Substitutions in a minibinder against a DUF4258 domain-containing protein

The target is a DUF4258 domain-containing protein from the FCB group.

Target sequence, which may be one domain of the protein: MQNRLKLRRHAHERRFKRDIRRDEIREVLENGEVIEERPEATPFPKYTMLGWTRYGSRPLHVVAADDEEKDVTYVLTVYEPDPDLWTDDFREKRD

Starting binder sequence: QPLSFEDFTREERLEFARQNIRFLRQNPGLRLTEEQEDTVFENAYDTYDKLRYQYRRNGGRATPEMRELMEAYQELIRLLRELFRQ

Backbone model:
Amino acid sequence: MQNRLKLRRHAHERRFKRDIRRDEIREVLENGEVIEERPEATPFPKYTMLGWTRYGSRPLHVVAADDEEKDVTYVLTVYEPDPDLWTDDFREKRD
Amino acid sequence: QPLSFEDFTREERLEFARQNIRFLRQNPGLRLTEEQEDTVFENAYDTYDKLRYQYRRNGGRATPEMRELMEAYQELIRLLRELFRQ
Repeated sequence: MQNRLKLRRHAHERRFKRDIRRDEIREVLENGEVIEERPEATPFPKYTMLGWTRYGSRPLHVVAADDEEKDVTYVLTVYEPDPDLWTDDFREKRD
Repeated sequence: QPLSFEDFTREERLEFARQNIRFLRQNPGLRLTEEQEDTVFENAYDTYDKLRYQYRRNGGRATPEMRELMEAYQELIRLLRELFRQ
């Protein structure tokens, strides 16, 4: 992930509210794991990445979409997954 | 053209925030494109984040000038959210 990051307004509001830094979002996008894809999404395919910040104590999900023409990754939203809603590894939703 | 937080004096940053607050209050019907909204919100939140980071590095202490600037950006963000509700 060497392209420019542009956070959508909603992502800025979520990261600010939850004290998630821009550099933490970049870390997840560069070093994390894709756990969900929505290739049908428009205008660009969307994907969710899981990563860990704060020395592995904080899981983050980053929802993003790549604009290959502009070499930009848009961050659509970001959140700390709820352990009551996600499996212990945060890769799948609980039944 | 350098438009980053570090390119302006404290007084210039405060005046910029206050001028934007006044402009938004005087223009409640202002419409922006999605990209313009993203840019305006990004600039406001990123600037406040830098101030919040400096505040935390300073042990949770702020000079009167820093506090005034943080309050101005908080008000700016509040007005932006009100004006451009989703």

Every structure and every effect described here comes from computational prediction, and none has been measured.

1. The first candidate combines F41→Q and E42→M in the binder's second helix, and its predicted binding is weaker than that of the starting design, the initial parent. In the parent, F41 lies against the target's R9, while E42 rests on the target's H12 and forms a salt bridge with its R22. The candidate cannot be placed on the target with confidence. Losing either the aromatic surface or the negative charge could be responsible, and the two effects cannot be separated.

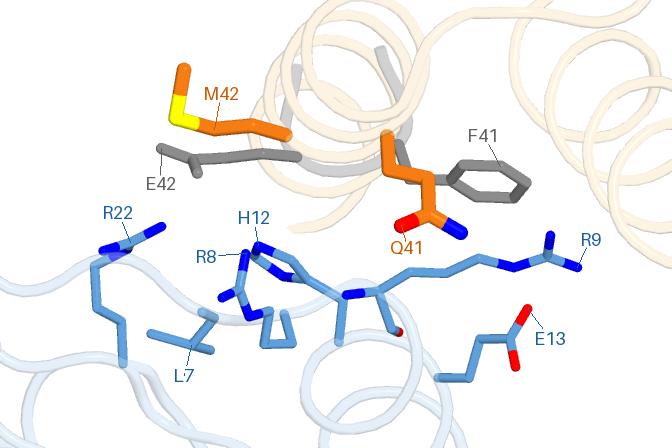
F41→Q and E42→M laid onto the parent's pose near target L7, R8, R9, H12, E13 and R22, with old side chains in gray, new ones in orange and target residues in blue. These views use one predicted model apiece and draw its polar contacts as dashes; the text goes by what most predictions agree on, which may be fewer bonds.

2. With R56→S, computed binding goes down. The parent's R56, far along the second helix, pairs with D19 in a loop of the target. Serine is short and uncharged, so it cannot replace that salt bridge, which probably explains the decline, although no reliable pose is available to confirm it.

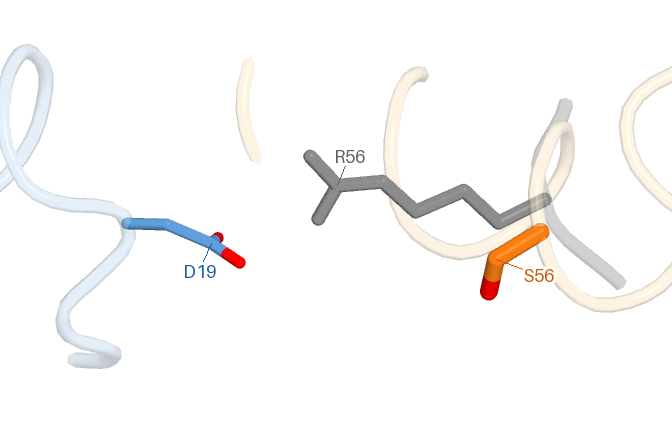
R56→S in the binder, with target D19.

3. D49→Q is disfavored by the calculation. In the parent, D49 on the second helix forms a salt bridge with R15 on a target helix. Glutamine can still make hydrogen bonds but has no charge to complement the arginine. The candidate's placement is uncertain, and the result suggests that polarity alone is insufficient here.

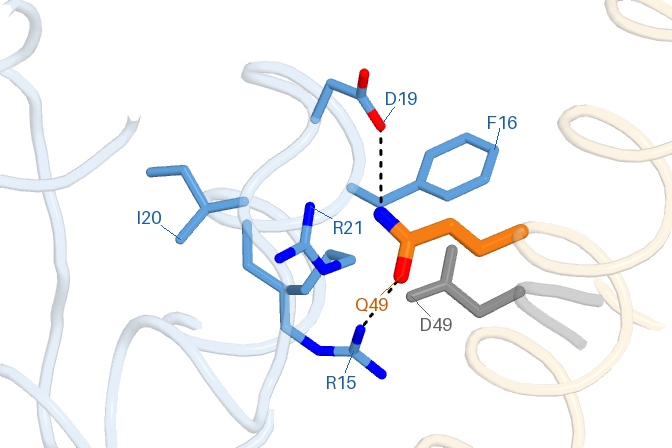
D49→Q shown with target R15, F16, D19, I20 and R21.

4. Predicted affinity is lower for D46→I. The parent's aspartate, about a helical turn before D49, pairs with both R15 and R22 of the target. Isoleucine puts a branched hydrocarbon in front of these positive charges, a plausible reason why the candidate finds no well-defined binding mode.

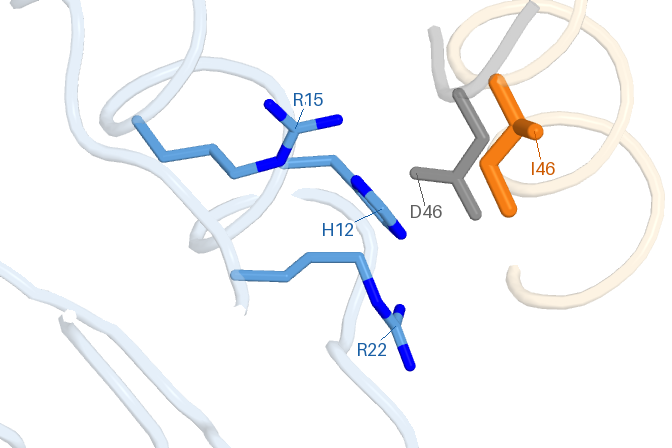
D46→I beside target H12, R15 and R22.

5. The substitution F84→D, in the loop at the binder's C-terminal end, weakens predicted binding. The parent's F84 hydrogen bonds to the target's R9 through its backbone, and the candidate has no dependable pose. An aspartate might seem well suited to a neighboring arginine, and it has the same backbone atoms to offer, so the contacts do not explain the loss.

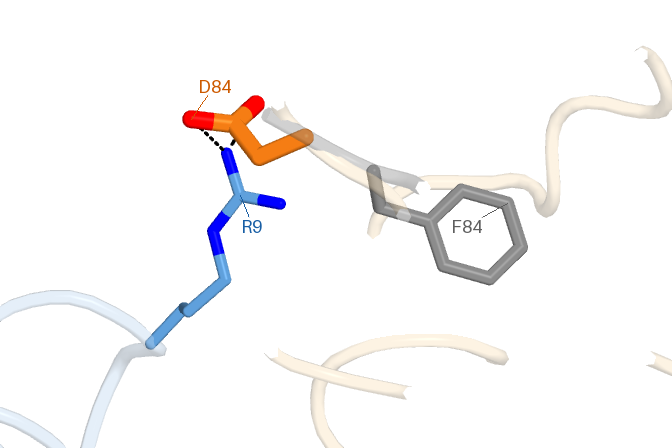
F84→D and target R9.

6. Together, D38→E and F41→W lower computed binding. The parent's D38, on the second helix, lies against the target's R8, forms a salt bridge with it and hydrogen bonds to the backbone of the target's R9, whose side chain meets the binder's F41. Both substitutions preserve chemical character while adding size. The fit may not accommodate the longer acid or the larger ring, but the modelled complex is uncertain and neither change is tested alone.

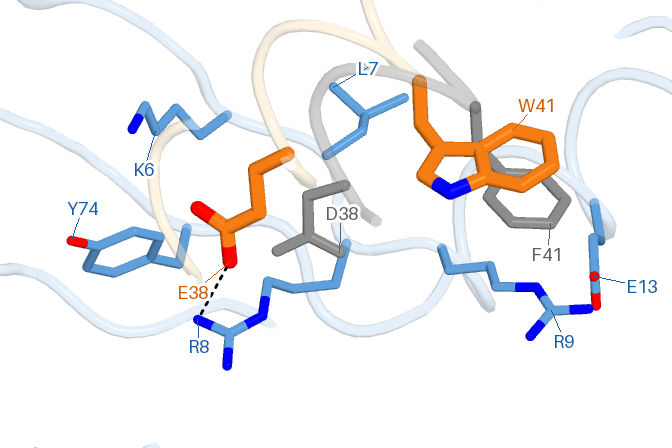
D38→E and F41→W among target K6, L7, R8, R9, E13 and Y74.

7. For R85→G, predicted binding is weaker. The parent's R85, in the C-terminal loop, only grazes the target's R9, and the glycine candidate cannot be positioned reliably. So marginal a contact does not account for the result, although glycine may make the end of the chain more mobile.

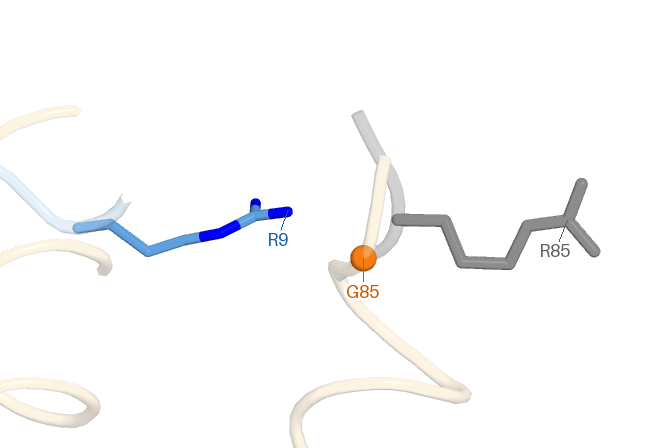
R85→G near target R9.

8. Computed binding goes down with Y45→A. From the middle of the second helix, the parent's tyrosine spreads across H12, E13 and F16 on the target's helix. Alanine leaves only a methyl group in place of the ring, and no convincing pose emerges, suggesting that this patch needs broad coverage. The starting design remains the parent.

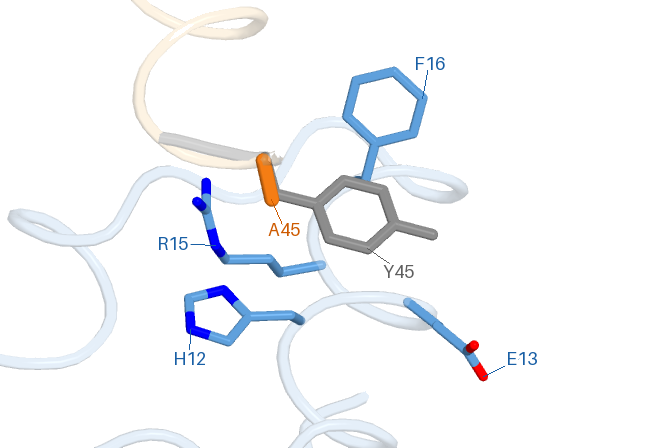
Y45→A laid onto the parent's pose, with target H12, E13, R15 and F16.

9. I77→L, in the binder's third helix, is favored by the calculation. Neither isoleucine nor leucine makes persistent contact with the target. Elsewhere, the binder's E42 gains a hydrogen bond to the target's H12, while the binder's R81 loses its salt bridge to the target's E13. Leucine generally suits a helix better than the β-branched isoleucine and may adjust how the binder's helices sit together, so the benefit is probably indirect. This candidate becomes the parent.

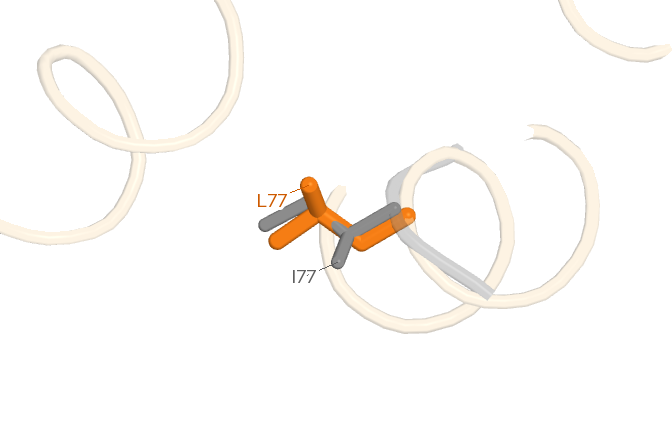
I77→L in the binder, with no target residue close enough to be drawn.

10. The pair Y48→M and R81→G raises predicted affinity. On the second helix, M48 lies against the target's F16 as the tyrosine did, and a flexible, nonpolar methionine is a reasonable partner for an aromatic ring. On the third helix, R81 only brushed the target's R9 and E13, and G81 retains a faint contact with R9. Meanwhile the binder's D38 loses its packing against target R8 and its hydrogen bond to the R9 backbone, and the binder's T39 loses a hydrogen bond to target K6. These changes offer no clear explanation for the gain, which cannot be assigned to either substitution. Both are carried forward in the new parent.

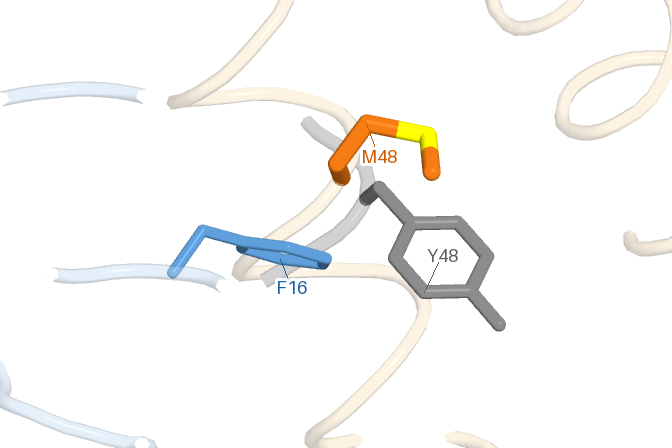
Y48→M, one of the two substitutions, against target F16.

11. With R52→Y, predicted binding is much weaker. The parent's R52, on the second helix, lies along the target's F16, hydrogen bonds to that residue's backbone and forms a salt bridge with the target's D19. Tyrosine could in principle stack on F16, but it lacks the charge and flexibility of arginine, which may be why no trustworthy pose is found. The parent is retained.

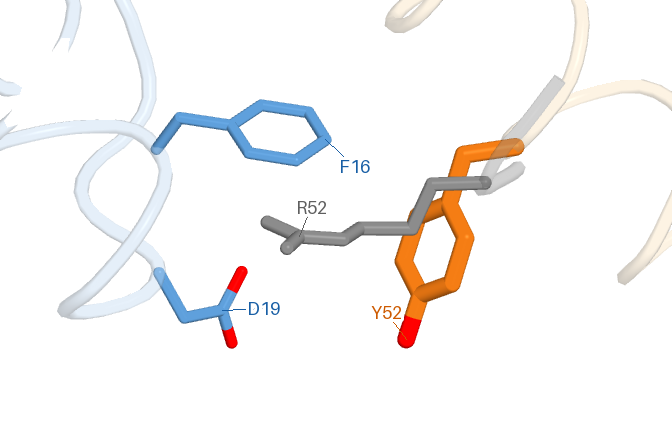
R52→Y with target F16 and D19.

12. L80→I leaves computed binding essentially unchanged. The parent's leucine, on the third helix, is only just in contact with the target's R9, and isoleucine makes no lasting contact. Exchanging similar hydrophobic residues at the margin of the interface appears to matter little, and the parent keeps L80.

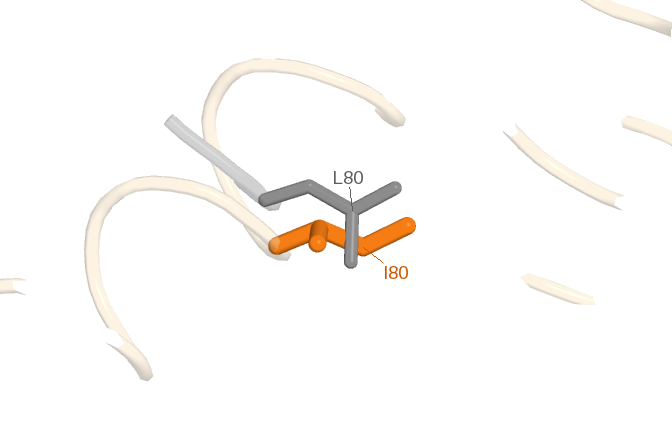
L80→I, with no target residue near enough to appear.

13. Predicted affinity is lower with R52→M. Methionine preserves the packing against the target's F16 but loses the hydrogen bond to its backbone and the salt bridge with the target's D19. The penalty is smaller than for tyrosine, perhaps because a flexible chain can still follow the arginine's path along the ring. Both results point to a need for arginine's charged, hydrogen-bonding tip, and R52 stays.

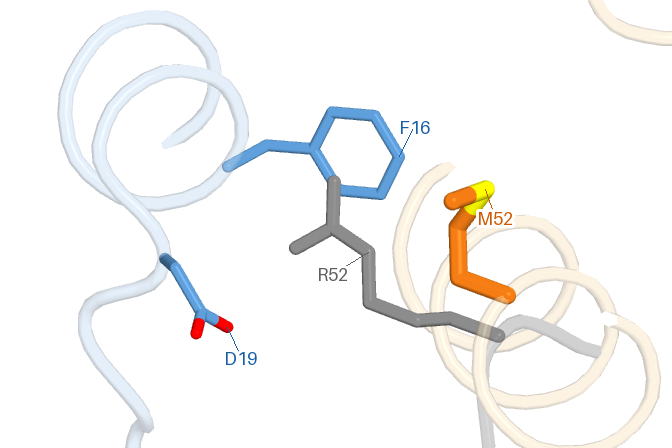
R52→M with target F16 and D19.

14. F41→V is strongly disfavored by the calculation. In the current parent, F41 contacts both R9 and H12 of the target, whereas the valine candidate has no credible placement. Valine is also hydrophobic, but it is short and less suited to a helix, so hydrophobicity alone appears not to satisfy this position. The substitution is dropped.

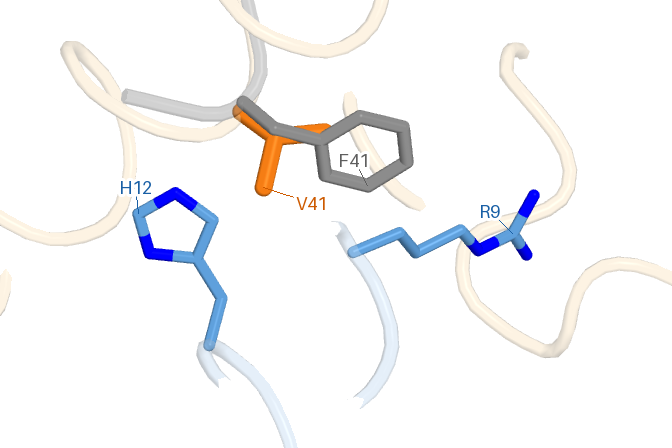
F41→V laid onto the parent's pose, facing target R9 and H12.

15. For F41→R, predicted binding is about the same as the parent's. Arginine keeps the packing against the target's R9 and H12, and the binder's E42 gains a hydrogen bond to H12, but the new positive charge sits close to that of R9. Repulsion and the added bond may roughly cancel. Set beside valine, the result suggests that reach and a flat surface matter here, though the earlier paired substitution to tryptophan gives no support to simply adding bulk. The parent keeps F41.

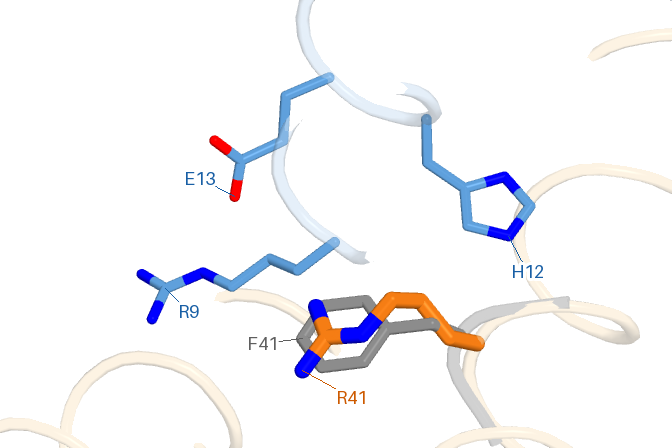
F41→R next to target R9, H12 and E13.

16. Computed binding goes up with E34→Q. The parent's glutamate, early in the second helix, forms a salt bridge with R8 in a target loop, whereas glutamine packs against the same arginine. The contacts alone do not show why this exchange helps. One possibility is that the binder's D38 already complements R8, and that a neutral residue eases repulsion among the binder's clustered acids. The candidate becomes the parent.

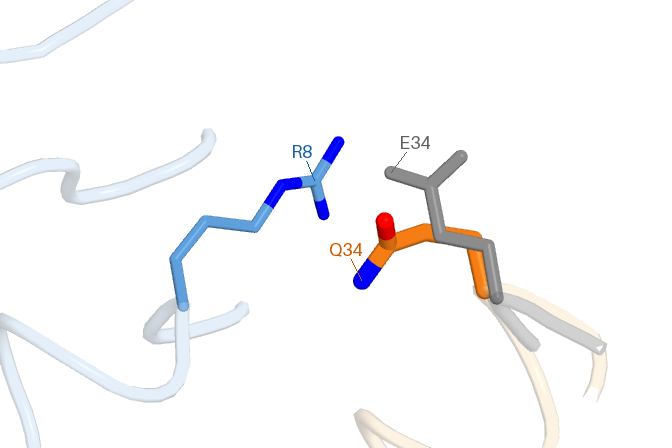
E34→Q beside target R8.

17. F84→P gives stronger predicted binding. In this parent, F84 has only a glancing contact with the target's R9, and proline has no consistent contact at all, so the gain is not explained by a new interaction. Proline may restrain the C-terminal loop in a way that aspartate did not, although that substitution was made in a different parent. P84 is carried forward.

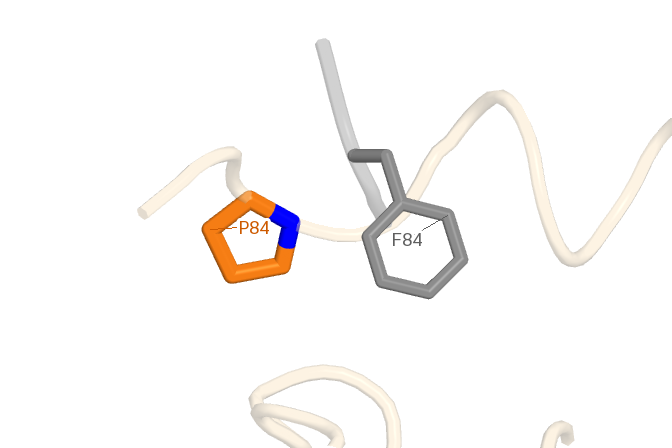
F84→P, with the old binder laid onto the new pose and no target residue close enough to be drawn.

18. With E37→A, predicted affinity is far lower. The parent's E37, on the second helix, both lies against the target's R9 and forms a salt bridge with it, while alanine has no sustained contact with the target. The size of the loss suggests that R9 needs a partner with both reach and negative charge, in contrast to the dispensable charge at binder position 34. E37 is kept.

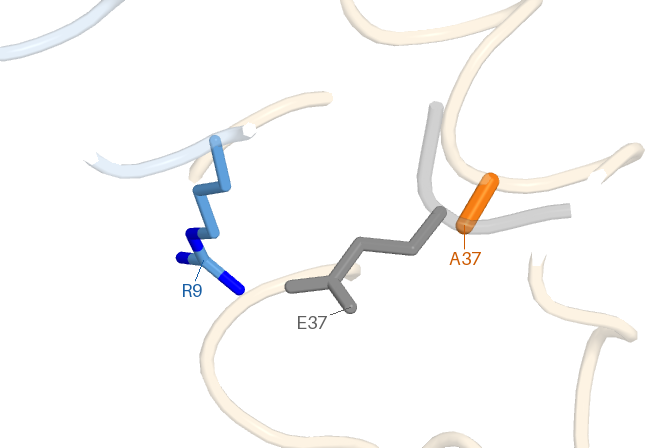
E37→A and target R9.

19. Computed binding goes down sharply with E42→K. The parent's glutamate rests on the target's H12, hydrogen bonds to it and pairs with the target's R22. Lysine reverses the charge facing R22, and the candidate cannot be confidently positioned. A need for an acid here would fit both this result and the earlier decline when E42→M accompanied F41→Q. The parent is unchanged.

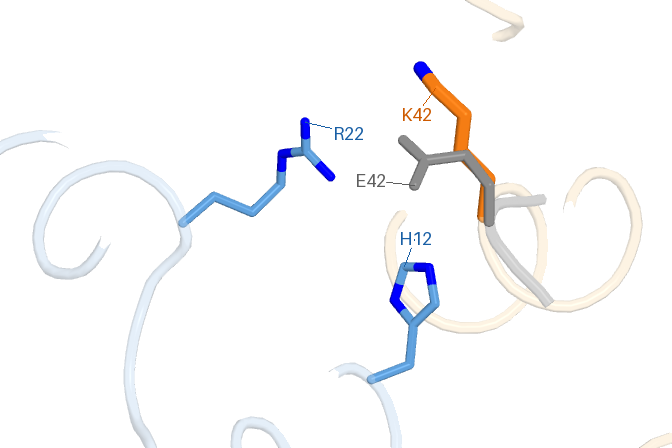
E42→K laid onto the parent's pose, with target H12 and R22.

The best design overall is candidate 17, which carries E34→Q, Y48→M, I77→L, R81→G and F84→P. Its predicted binding is much stronger than that of the starting design, and its interface is modelled with confidence.

Final binder sequence: QPLSFEDFTREERLEFARQNIRFLRQNPGLRLTQEQEDTVFENAYDTMDKLRYQYRRNGGRATPEMRELMEAYQELLRLLGELPRQ

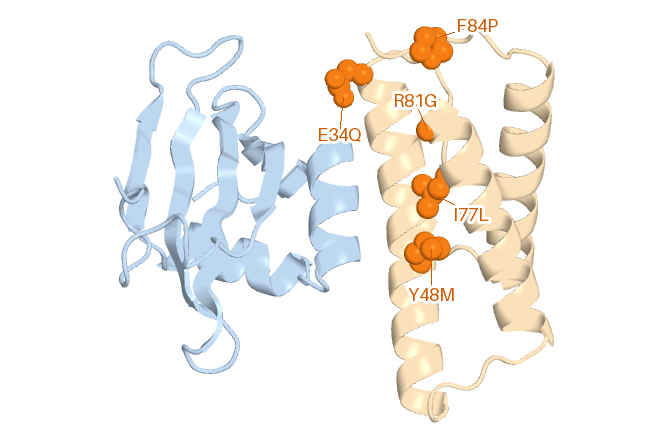
The whole final complex, with the target in pale blue, the binder in pale orange and the side chains that differ from the start as orange spheres.

Against this target, the predictions favor a single binder helix that carries the interface, with acids toward one end, packing residues in the middle and arginines at the other end. Among the acids, the clearest preferences are for E37 against the target's R9, E42 against its H12 and R22, and D49 against its R15. The binder's D38 pairs with and packs against target R8, which the neutral Q34 also contacts. D46 is preferred to isoleucine in the starting design, although its salt bridges are not among the final contacts.

In the middle, the calculation favors a side chain at binder position 41 long enough to cover target R9, with phenylalanine and arginine performing similarly, and the broad ring of Y45 across target H12, E13 and F16. Methionine at binder position 48 is compatible with F16, though it was only introduced together with G81. At the far end, R52 and R56 supply positive charge to the target's D19, and R52 also engages the ring and backbone of F16. Away from the main contacts, L77 and P84 improve predicted binding, presumably through the binder's own conformation.

The predictions disfavor truncating binder positions 37, 41, 45 or 56, reversing the charge at 42, and removing it at 46, 49 or 52, even when packing survives as it does with M52. They also disfavor aspartate at 84 and glycine at 85, for reasons the contacts leave open.